Scientist: The target is a polymerase nucleotidyl transferase domain-containing protein from Desulfarculus sp., possibly just one domain of it.

Target sequence: MSPQAVNSARAAQELAHRIAPVLRRFGVVRAGLFGSVARGEAGPASDVDLLVEYQPGRRLRLRDLVALHDEVERVAGRKAQVIEYRLLRERIRERVLAEQVPVL

The starting design is a 90-residue minibinder: MRFEYVIRKIHGIVAIFVLPDGSEVEEVFVLAVEAVLEDGEEADVYIGLDVDEDGRLVAVAAELDEDSEAEMTEEDLRELAEQVVRELNR

Co-folded model of the target and the binder:
């Protein structure tokens, strides 16, 4: 494993550590980072791509989604996209699930 | 009714959420909007958006922020959301 690969894996794990407590507070039961952060291709300004699964039966309102998104961006220090696993597009699903770095 | 408004933030969050009547809808963005009402009061509103089969934005929900002191009826929220979407579409 190259030094660059080790550093990228550590960076993704550190980001996951910062995000996980936020997700638990909002009733997320499974989550993973995907995209450039998960692939080790992220720069300082790269967006954070996050998959989530909410607790079954949890009633979500727009304000809940906004609050979650704001908190994720706050702890990540950058823009984020937050997508439910069940809404992940079929065409990219296999690749995204294979590359993800677990957060919860 | 015509609102003056500012889009404060676009939240990239893709989810299924529950409307007040208990039904579920998918949205692909949420807009945080600050609107000025006819009496000059300011209201903070969240508008959930989806994209229809023709690629145009549609509003699927609107909620007044719980911290807003202004009052808006459901019709006011719908009218604001429709105006915002109409202006974003052209």
């Amino acid at each position: 494993m190259s030094p660059q690969a080790v550093n990228s894996a550590r960076a993704a794990q550190e980001l996951a550590h910062r995000i996980a407590p936020v997700l638990r507070r909002f009733g997320v039961v499974r989550a993973g980072l995907f995209g450039s952060v998960a692939r080790g291709e992220a720069g300082p300004a790269s967006d954070v791509d996050l998959l989530v699964e909410y607790q079954p039966g949890r009633r979500l309102r727009l304000r809940d989604l906004v609050a979650l998104h704001d908190e994720v961006e706050r702890v990540a220090g950058r823009k984020a996209q937050v997508i439910e696993y069940r809404l992940l597009r079929e065409r990219i699903r296999e690749r995204v699930l294979a590359e993800q770095v677990p957060v919860l | 009714m015509r609102f003056e408004y500012v889009i404060r933030k676009i939240h990239g969050i893709v989810a299924i959420f529950v409307l007040p009547d208990g039904s579920e809808v998918e949205e692909v963005f949420v807009l945080a909007v600050e609107a000025v009402l006819e009496d000059g009061e300011e209201a903070d509103v969240y508008i959930g958006l989806d994209v229809d089969e023709d690629g145009r934005l549609v509003a699927v929900a609107a909620e007044l922020d719980e911290d807003s002191e202004a009052e808006m009826t459901e019709e006011d929220l719908r009218e604001l959301a429709e105006q915002v979407v109409r202006e974003l579409n052209r």

What is the site like?

Colleague: It spans the target's R59–R61 loop, a helical stretch from L62 to E73, the A80–E84 strand, and R86 and L87 just beyond. The binder's first strand pairs with the target's through backbone hydrogen bonds, while other binder side chains gather around the target's L62, R63 and V66. Every structure and binding outcome here is computed, not measured.

Scientist: Is the binder mutation F17→Y likely to strengthen binding?

Colleague: Yes, the predicted gain is large. On the binder's first strand, F17 rests against the target's L62 and L65, whereas Y17 keeps only L62. The binder's I13 also reaches the target's L68, and its H11 switches hydrogen-bond partner from H69 to D70. Tyrosine's hydroxyl may suit a partly exposed edge, but the contacts don't clearly explain the gain. Y17 is carried forward.

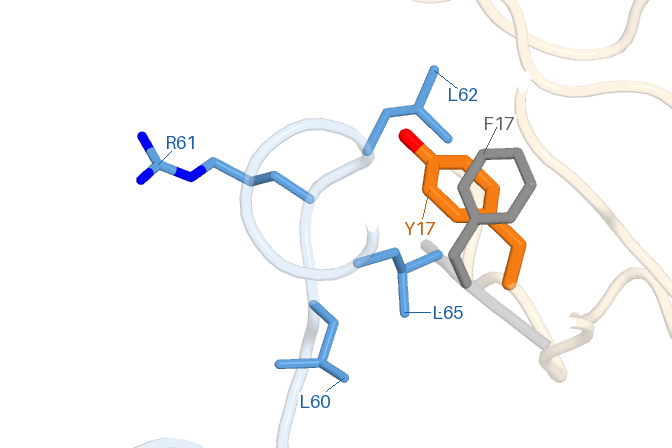
F17→Y beside the target's L60, R61, L62 and L65, with the old side chain gray, the new one orange and target residues blue. Here and below, any dashes link polar atoms that lie close in one sampled model; the text counts only contacts that most of the models share.

Scientist: Where does the E63→D design stand relative to the running best?

Colleague: Far behind, by prediction. E63, on the binder's fourth strand, touches the target's R61 and L62 and hydrogen-bonds to the backbone of L62 and R63. D63 retains only the L62 interactions. Aspartate is one carbon shorter, so it may hold its charge at an awkward distance from that backbone. E63 stays.

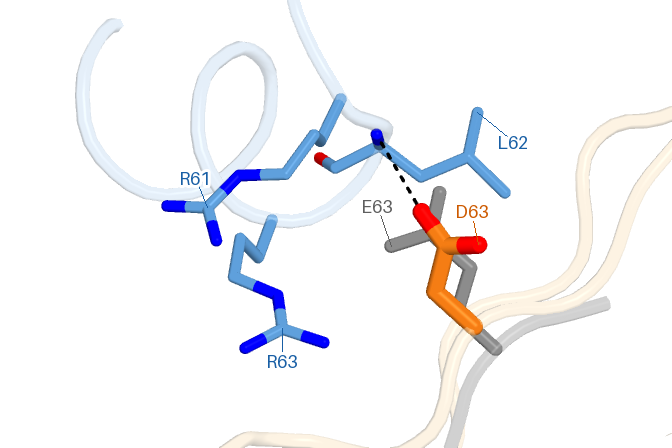
E63→D with the target's R61, L62 and R63.

Scientist: Do Y46→L and E66→R together make the binder bind better?

Colleague: No, predicted binding stays about the same. On the binder's third strand, leucine covers the target's L62, R63 and V66 as tyrosine does, so the ring seems dispensable. In a binder loop, E66 has salt bridges to the target's R61 and R63, while R66 only grazes R63. Those bridges may matter little, or the mutations may offset each other. Neither is kept.

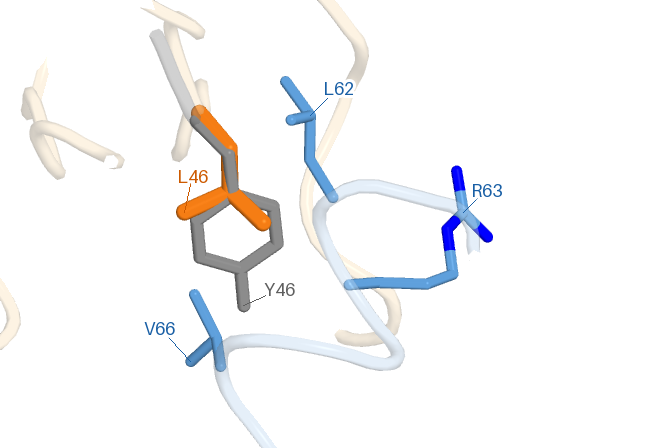
Y46→L with the target's L62, R63 and V66.

Scientist: In which direction does G48→N push binding?

Colleague: Sharply downward in the prediction. G48, on the binder's third strand, just brushes the target's L62, and with asparagine the binder has no reliable modelled placement. There may be no room for a side chain, or the fold may need glycine here. G48 remains.

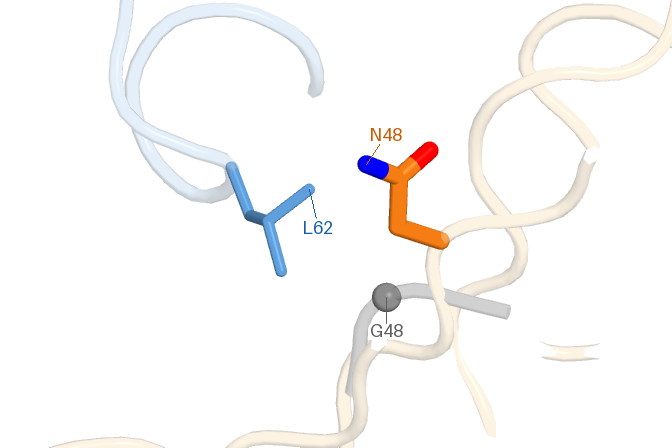
G48→N near the target's L62.

Scientist: Judge the design with K9→N and E27→Y: does binding drop?

Colleague: Yes, it is predicted to drop steeply. The binder's K9, on the first strand, forms salt bridges with the target's D70 and E73, and its E27, on the second, lies against L87. The new complex is too uncertain to read contacts from. Losing the positive charge could hurt, as could adding a bulky ring, but the two can't be separated. Both are discarded.

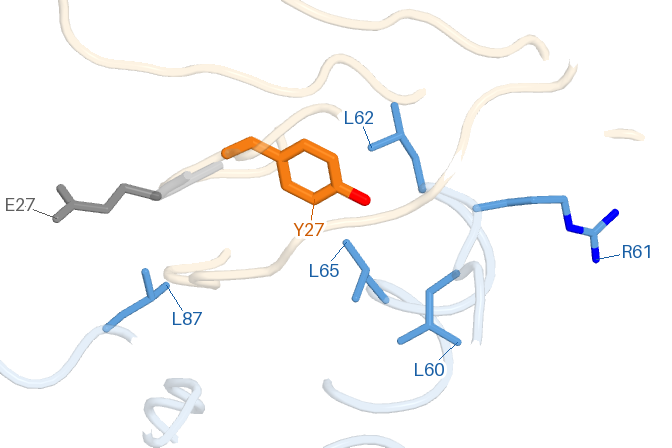
E27→Y laid onto the earlier design's pose, with the target's L60, R61, L62, L65 and L87.

Scientist: Are G12→P and I16→V likely to strengthen binding?

Colleague: Yes, that is likely. Both are on the binder's first strand. Proline gives up glycine's backbone hydrogen bond to the target's H69, but lays its ring against H69 and Q81 and keeps the pairing with V82. Valine loses isoleucine's side-on contact with E84, retaining the backbone bond to it and the contacts with R86 and L87. The binder's V14 also regains its pairing with E84. The strand may be better seated, though neither mutation alone can take the credit. Both join the running best.

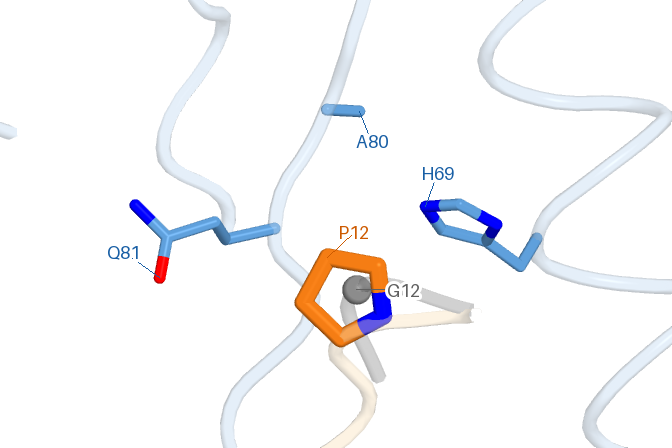
G12→P with the target's H69, A80 and Q81.

Scientist: Where does A62→Y stand against the running best?

Colleague: Level with it, as modelled. Whether alanine or tyrosine, this residue on the binder's fourth strand hardly reaches the target's L62. The extra bulk apparently finds nothing useful to cover, and the alanine stays.

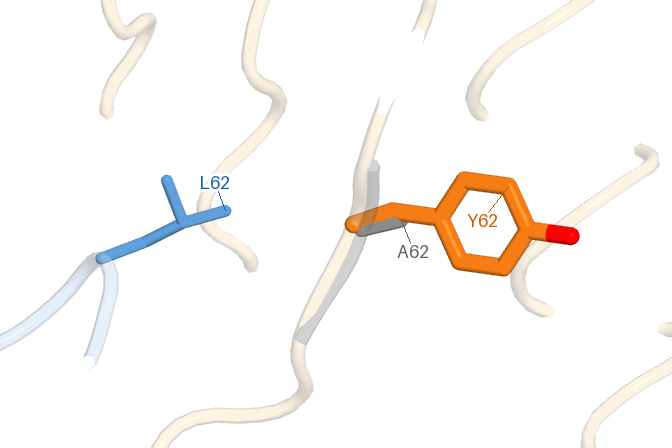
The binder's A62→Y near the target's L62.

Scientist: Does combining I13→V with A15→K improve binding?

Colleague: No, it is predicted to bind much worse. On the binder's first strand, V13 keeps isoleucine's contacts with the target's L65 and H69 and adds V82. A15 touches only the target's E84, whereas K15 forms a salt bridge with it and reaches Y54 and L65. Further along, however, the binder's Y17 loses R61 and L62, and its V18 loses R59. The long lysine may pry that end away, though the valine could contribute. Neither goes forward.

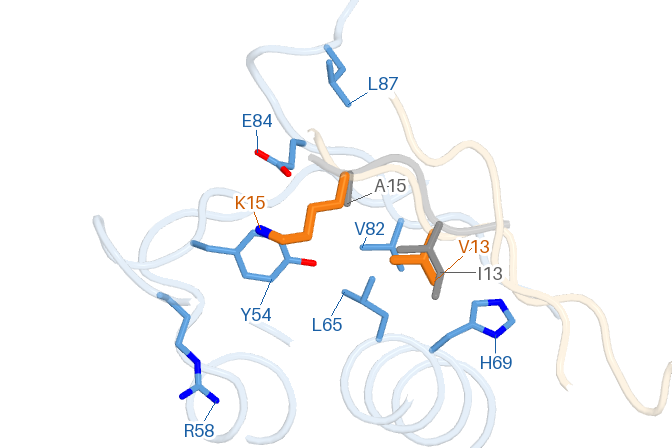
I13→V and A15→K with the target's Y54, L65, H69, V82 and E84.

Scientist: Which way do A15→R and Y17→F push binding?

Colleague: Far downward, according to the prediction. The binder's R15 keeps alanine's contact with the target's E84, adds L65 and hydrogen-bonds to the L60 backbone. But where Y17 lies against R61 and L62, F17 has no lasting contact. Undoing the earlier tyrosine gain is a plausible cause, and so is a second long, positive side chain at 15. Both are dropped.

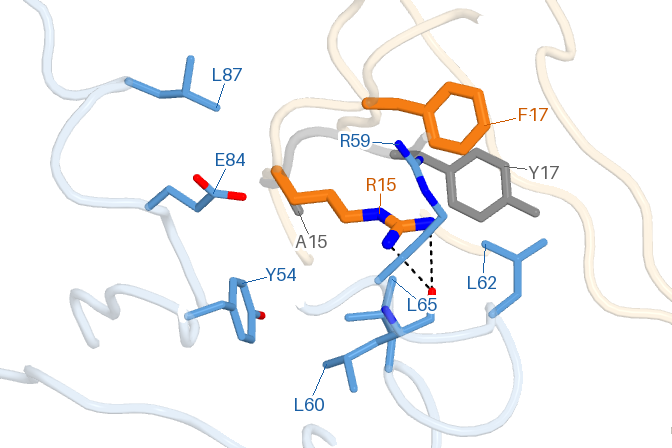
A15→R and Y17→F with the target's L60, L62, L65 and E84.

Scientist: Judge E26→R with V30→L: does binding fall?

Colleague: Yes, the computed fall is large. Both sit on the binder's second strand. E26 leans on the target's L87, which R26 scarcely reaches, while L30 covers L62 and V66 just as valine does. The binder's Y17 and E63 both lose the target's R61. Reversing a charge may be unfavorable on this arginine-rich surface, or leucine may crowd the helix. The running best is unchanged.

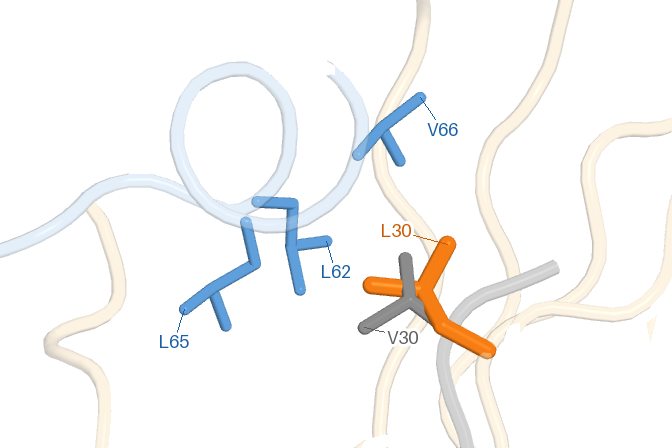
V30→L with the target's L62, L65 and V66.

Scientist: Is V16→A likely to strengthen binding?

Colleague: No, it probably weakens it. The binder's V16 nestles against the target's R86 and L87. Alanine keeps L87 and the backbone bond to E84, but trades the snug R86 contact for another backbone hydrogen bond. The binder's Y17 and V18 also slip off R61 and R59. In this design, valine's bulk may help steady the strand, and it stays.

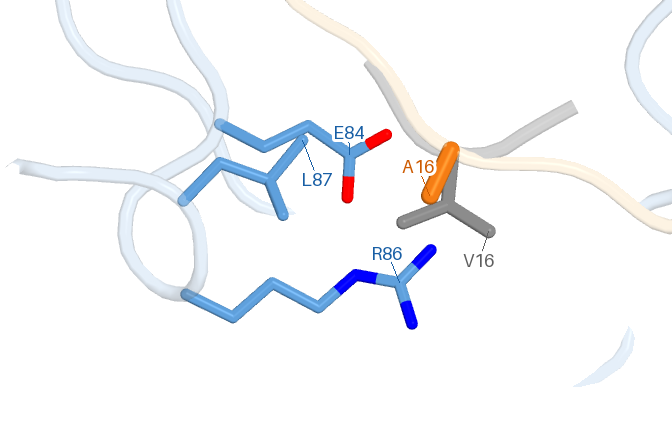
V16→A with the target's E84, R86 and L87.

Scientist: Where does V16→A plus E26→D stand relative to the running best?

Colleague: Far behind in predicted binding. The binder's A16 now only skims the target's E84, R86 and L87, without valine's backbone bond to E84. D26 still touches L87, as glutamate does. Since V16→A alone costs less, shortening the binder's residue 26 appears to add to the damage, at least alongside alanine. Neither is adopted.

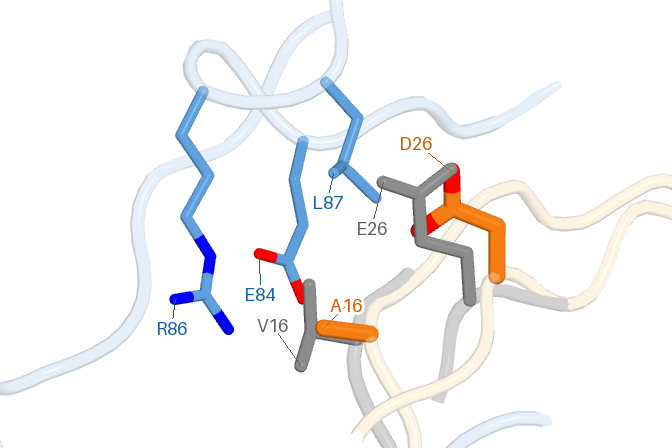
V16→A and E26→D with the target's E84, R86 and L87.

Scientist: Does A61→I make the binder bind better?

Colleague: No, expected binding is about the same. On the binder's fourth strand, isoleucine turns alanine's glancing touch on the target's L62 into a full contact, while the binder's E63 loses its hold on the target's R61. The two effects may cancel. A61 remains.

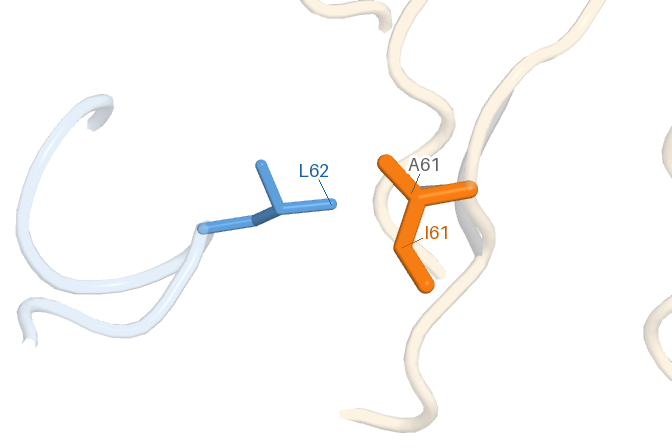
The binder's A61→I near the target's L62.

Scientist: In which direction does E27→G push binding?

Colleague: Upward, the prediction says. The binder's E27 by now only brushes the target's L65, and glycine makes no consistent contact. The gains lie elsewhere: the binder's Y17 settles onto L65, and its V18 both touches L60 and pairs with its backbone. Meanwhile V16 lets go of the target's L87, and Y17 and E63 stop resting on R61. Removing a charged side chain beside a hydrophobic patch may let the first strand sit closer. G27 enters the running best.

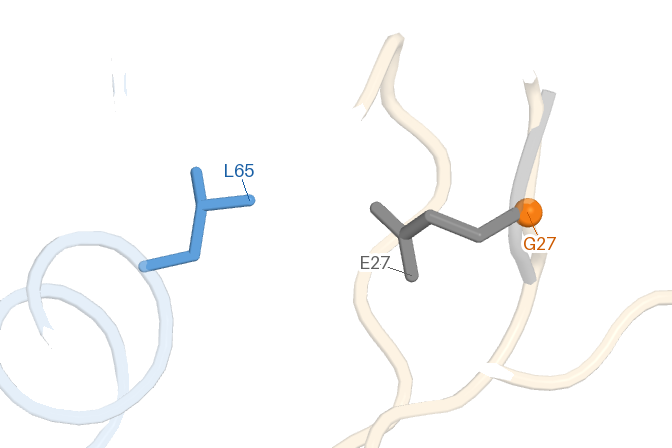
E27→G near the target's L65.

Scientist: Judge the E63→A design: does binding drop?

Colleague: No, it holds steady in the prediction. The binder's E63 now forms a salt bridge with the target's R61. Alanine loses it and only grazes L62, but the binder's E66 picks up R61, perhaps compensating. So glutamate isn't essential here, and the earlier aspartate penalty may reflect a badly placed charge or that design's different contacts. E63 is retained.

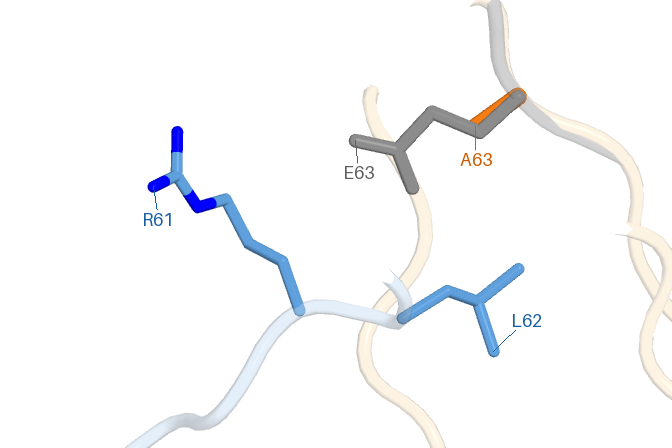
E63→A with the target's R61 and L62.

Scientist: With G27 in place, is V16→A likely to strengthen binding?

Colleague: No, it is probably neutral. The binder's A16 keeps the backbone bond to the target's E84 and loses only valine's contact with R86. This time Y17 and V18 hold their positions, perhaps because that end of the binder's strand is better anchored. A mutation's cost can depend on the design around it. V16 stays.

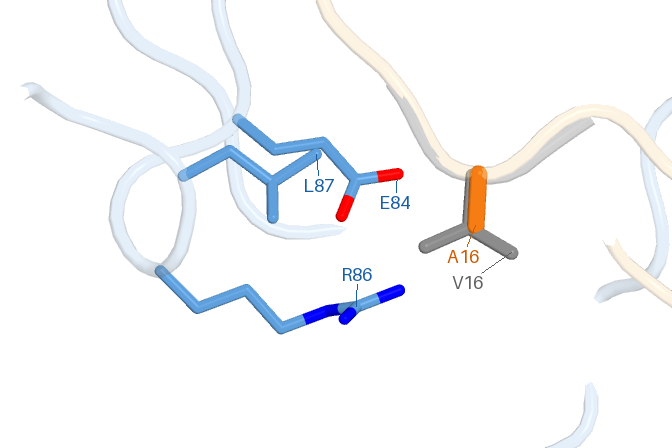
V16→A with the target's E84, R86 and L87.

Scientist: Where does A15→N stand against the running best?

Colleague: Level, by prediction. The binder's N15 keeps alanine's contacts with the target's L65 and E84, reaches Y54, and hydrogen-bonds to Y54 and E84. Those bonds may only repay the cost of stripping water from a polar group. A15 stays, though the position evidently tolerates a modest, uncharged side chain.

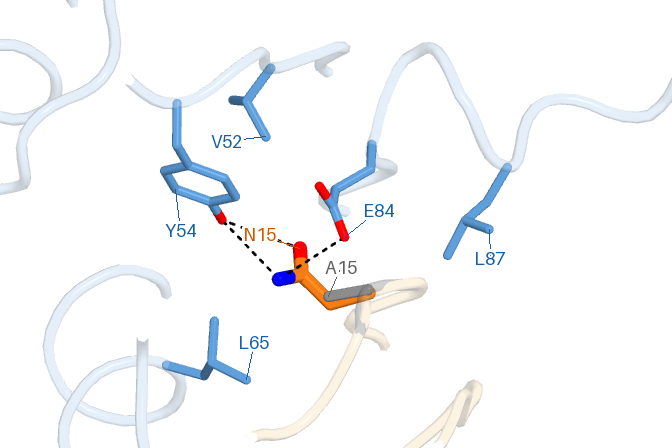
A15→N with the target's Y54, L65 and E84.

Scientist: Which design is best overall?

Colleague: The one carrying G12→P, I16→V, F17→Y and E27→G. It is predicted to bind far better than the start, with a confidently modelled interface.

Final sequence: MRFEYVIRKIHPIVAVYVLPDGSEVEGVFVLAVEAVLEDGEEADVYIGLDVDEDGRLVAVAAELDEDSEAEMTEEDLRELAEQVVRELNR

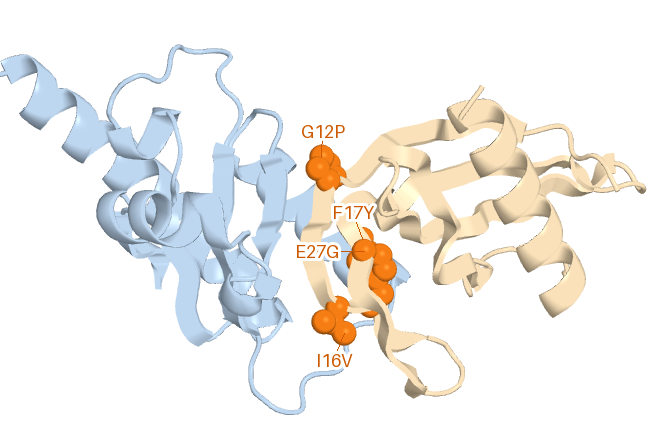
The final complex, with the target pale blue, the binder pale orange and side chains that differ from the start as orange spheres.

Scientist: So what does this target want from a binder?

Colleague: The predictions favor a strand whose backbone pairs with the target's V82, E84 and L60, using binder positions 12, 14, 16 and 18. Along it they favor proline at 12 together with valine at 16, hydrophobic residues at 13 and 14, something small and uncharged at 15, and tyrosine at 17 against the target's L62 and L65. The binder's V30 and a sizeable hydrophobic residue at 46 cover the target's L62 and V66, while glycine suits binder positions 27 and 48.

Around the edge, the binder's K9 meets the target's D70 and E73, and acidic residues face its R59, R61 and R63, though some of those salt bridges look replaceable. The predictions argue against asparagine at binder position 48 and aspartate at 63. Less certainly, since they come with other mutations, they also disfavor long positive side chains at 15, replacing E26, and pairing the loss of K9 with a bulky residue at 27. Extra contacts alone bring no dependable gain, and seating the first strand well appears to matter more.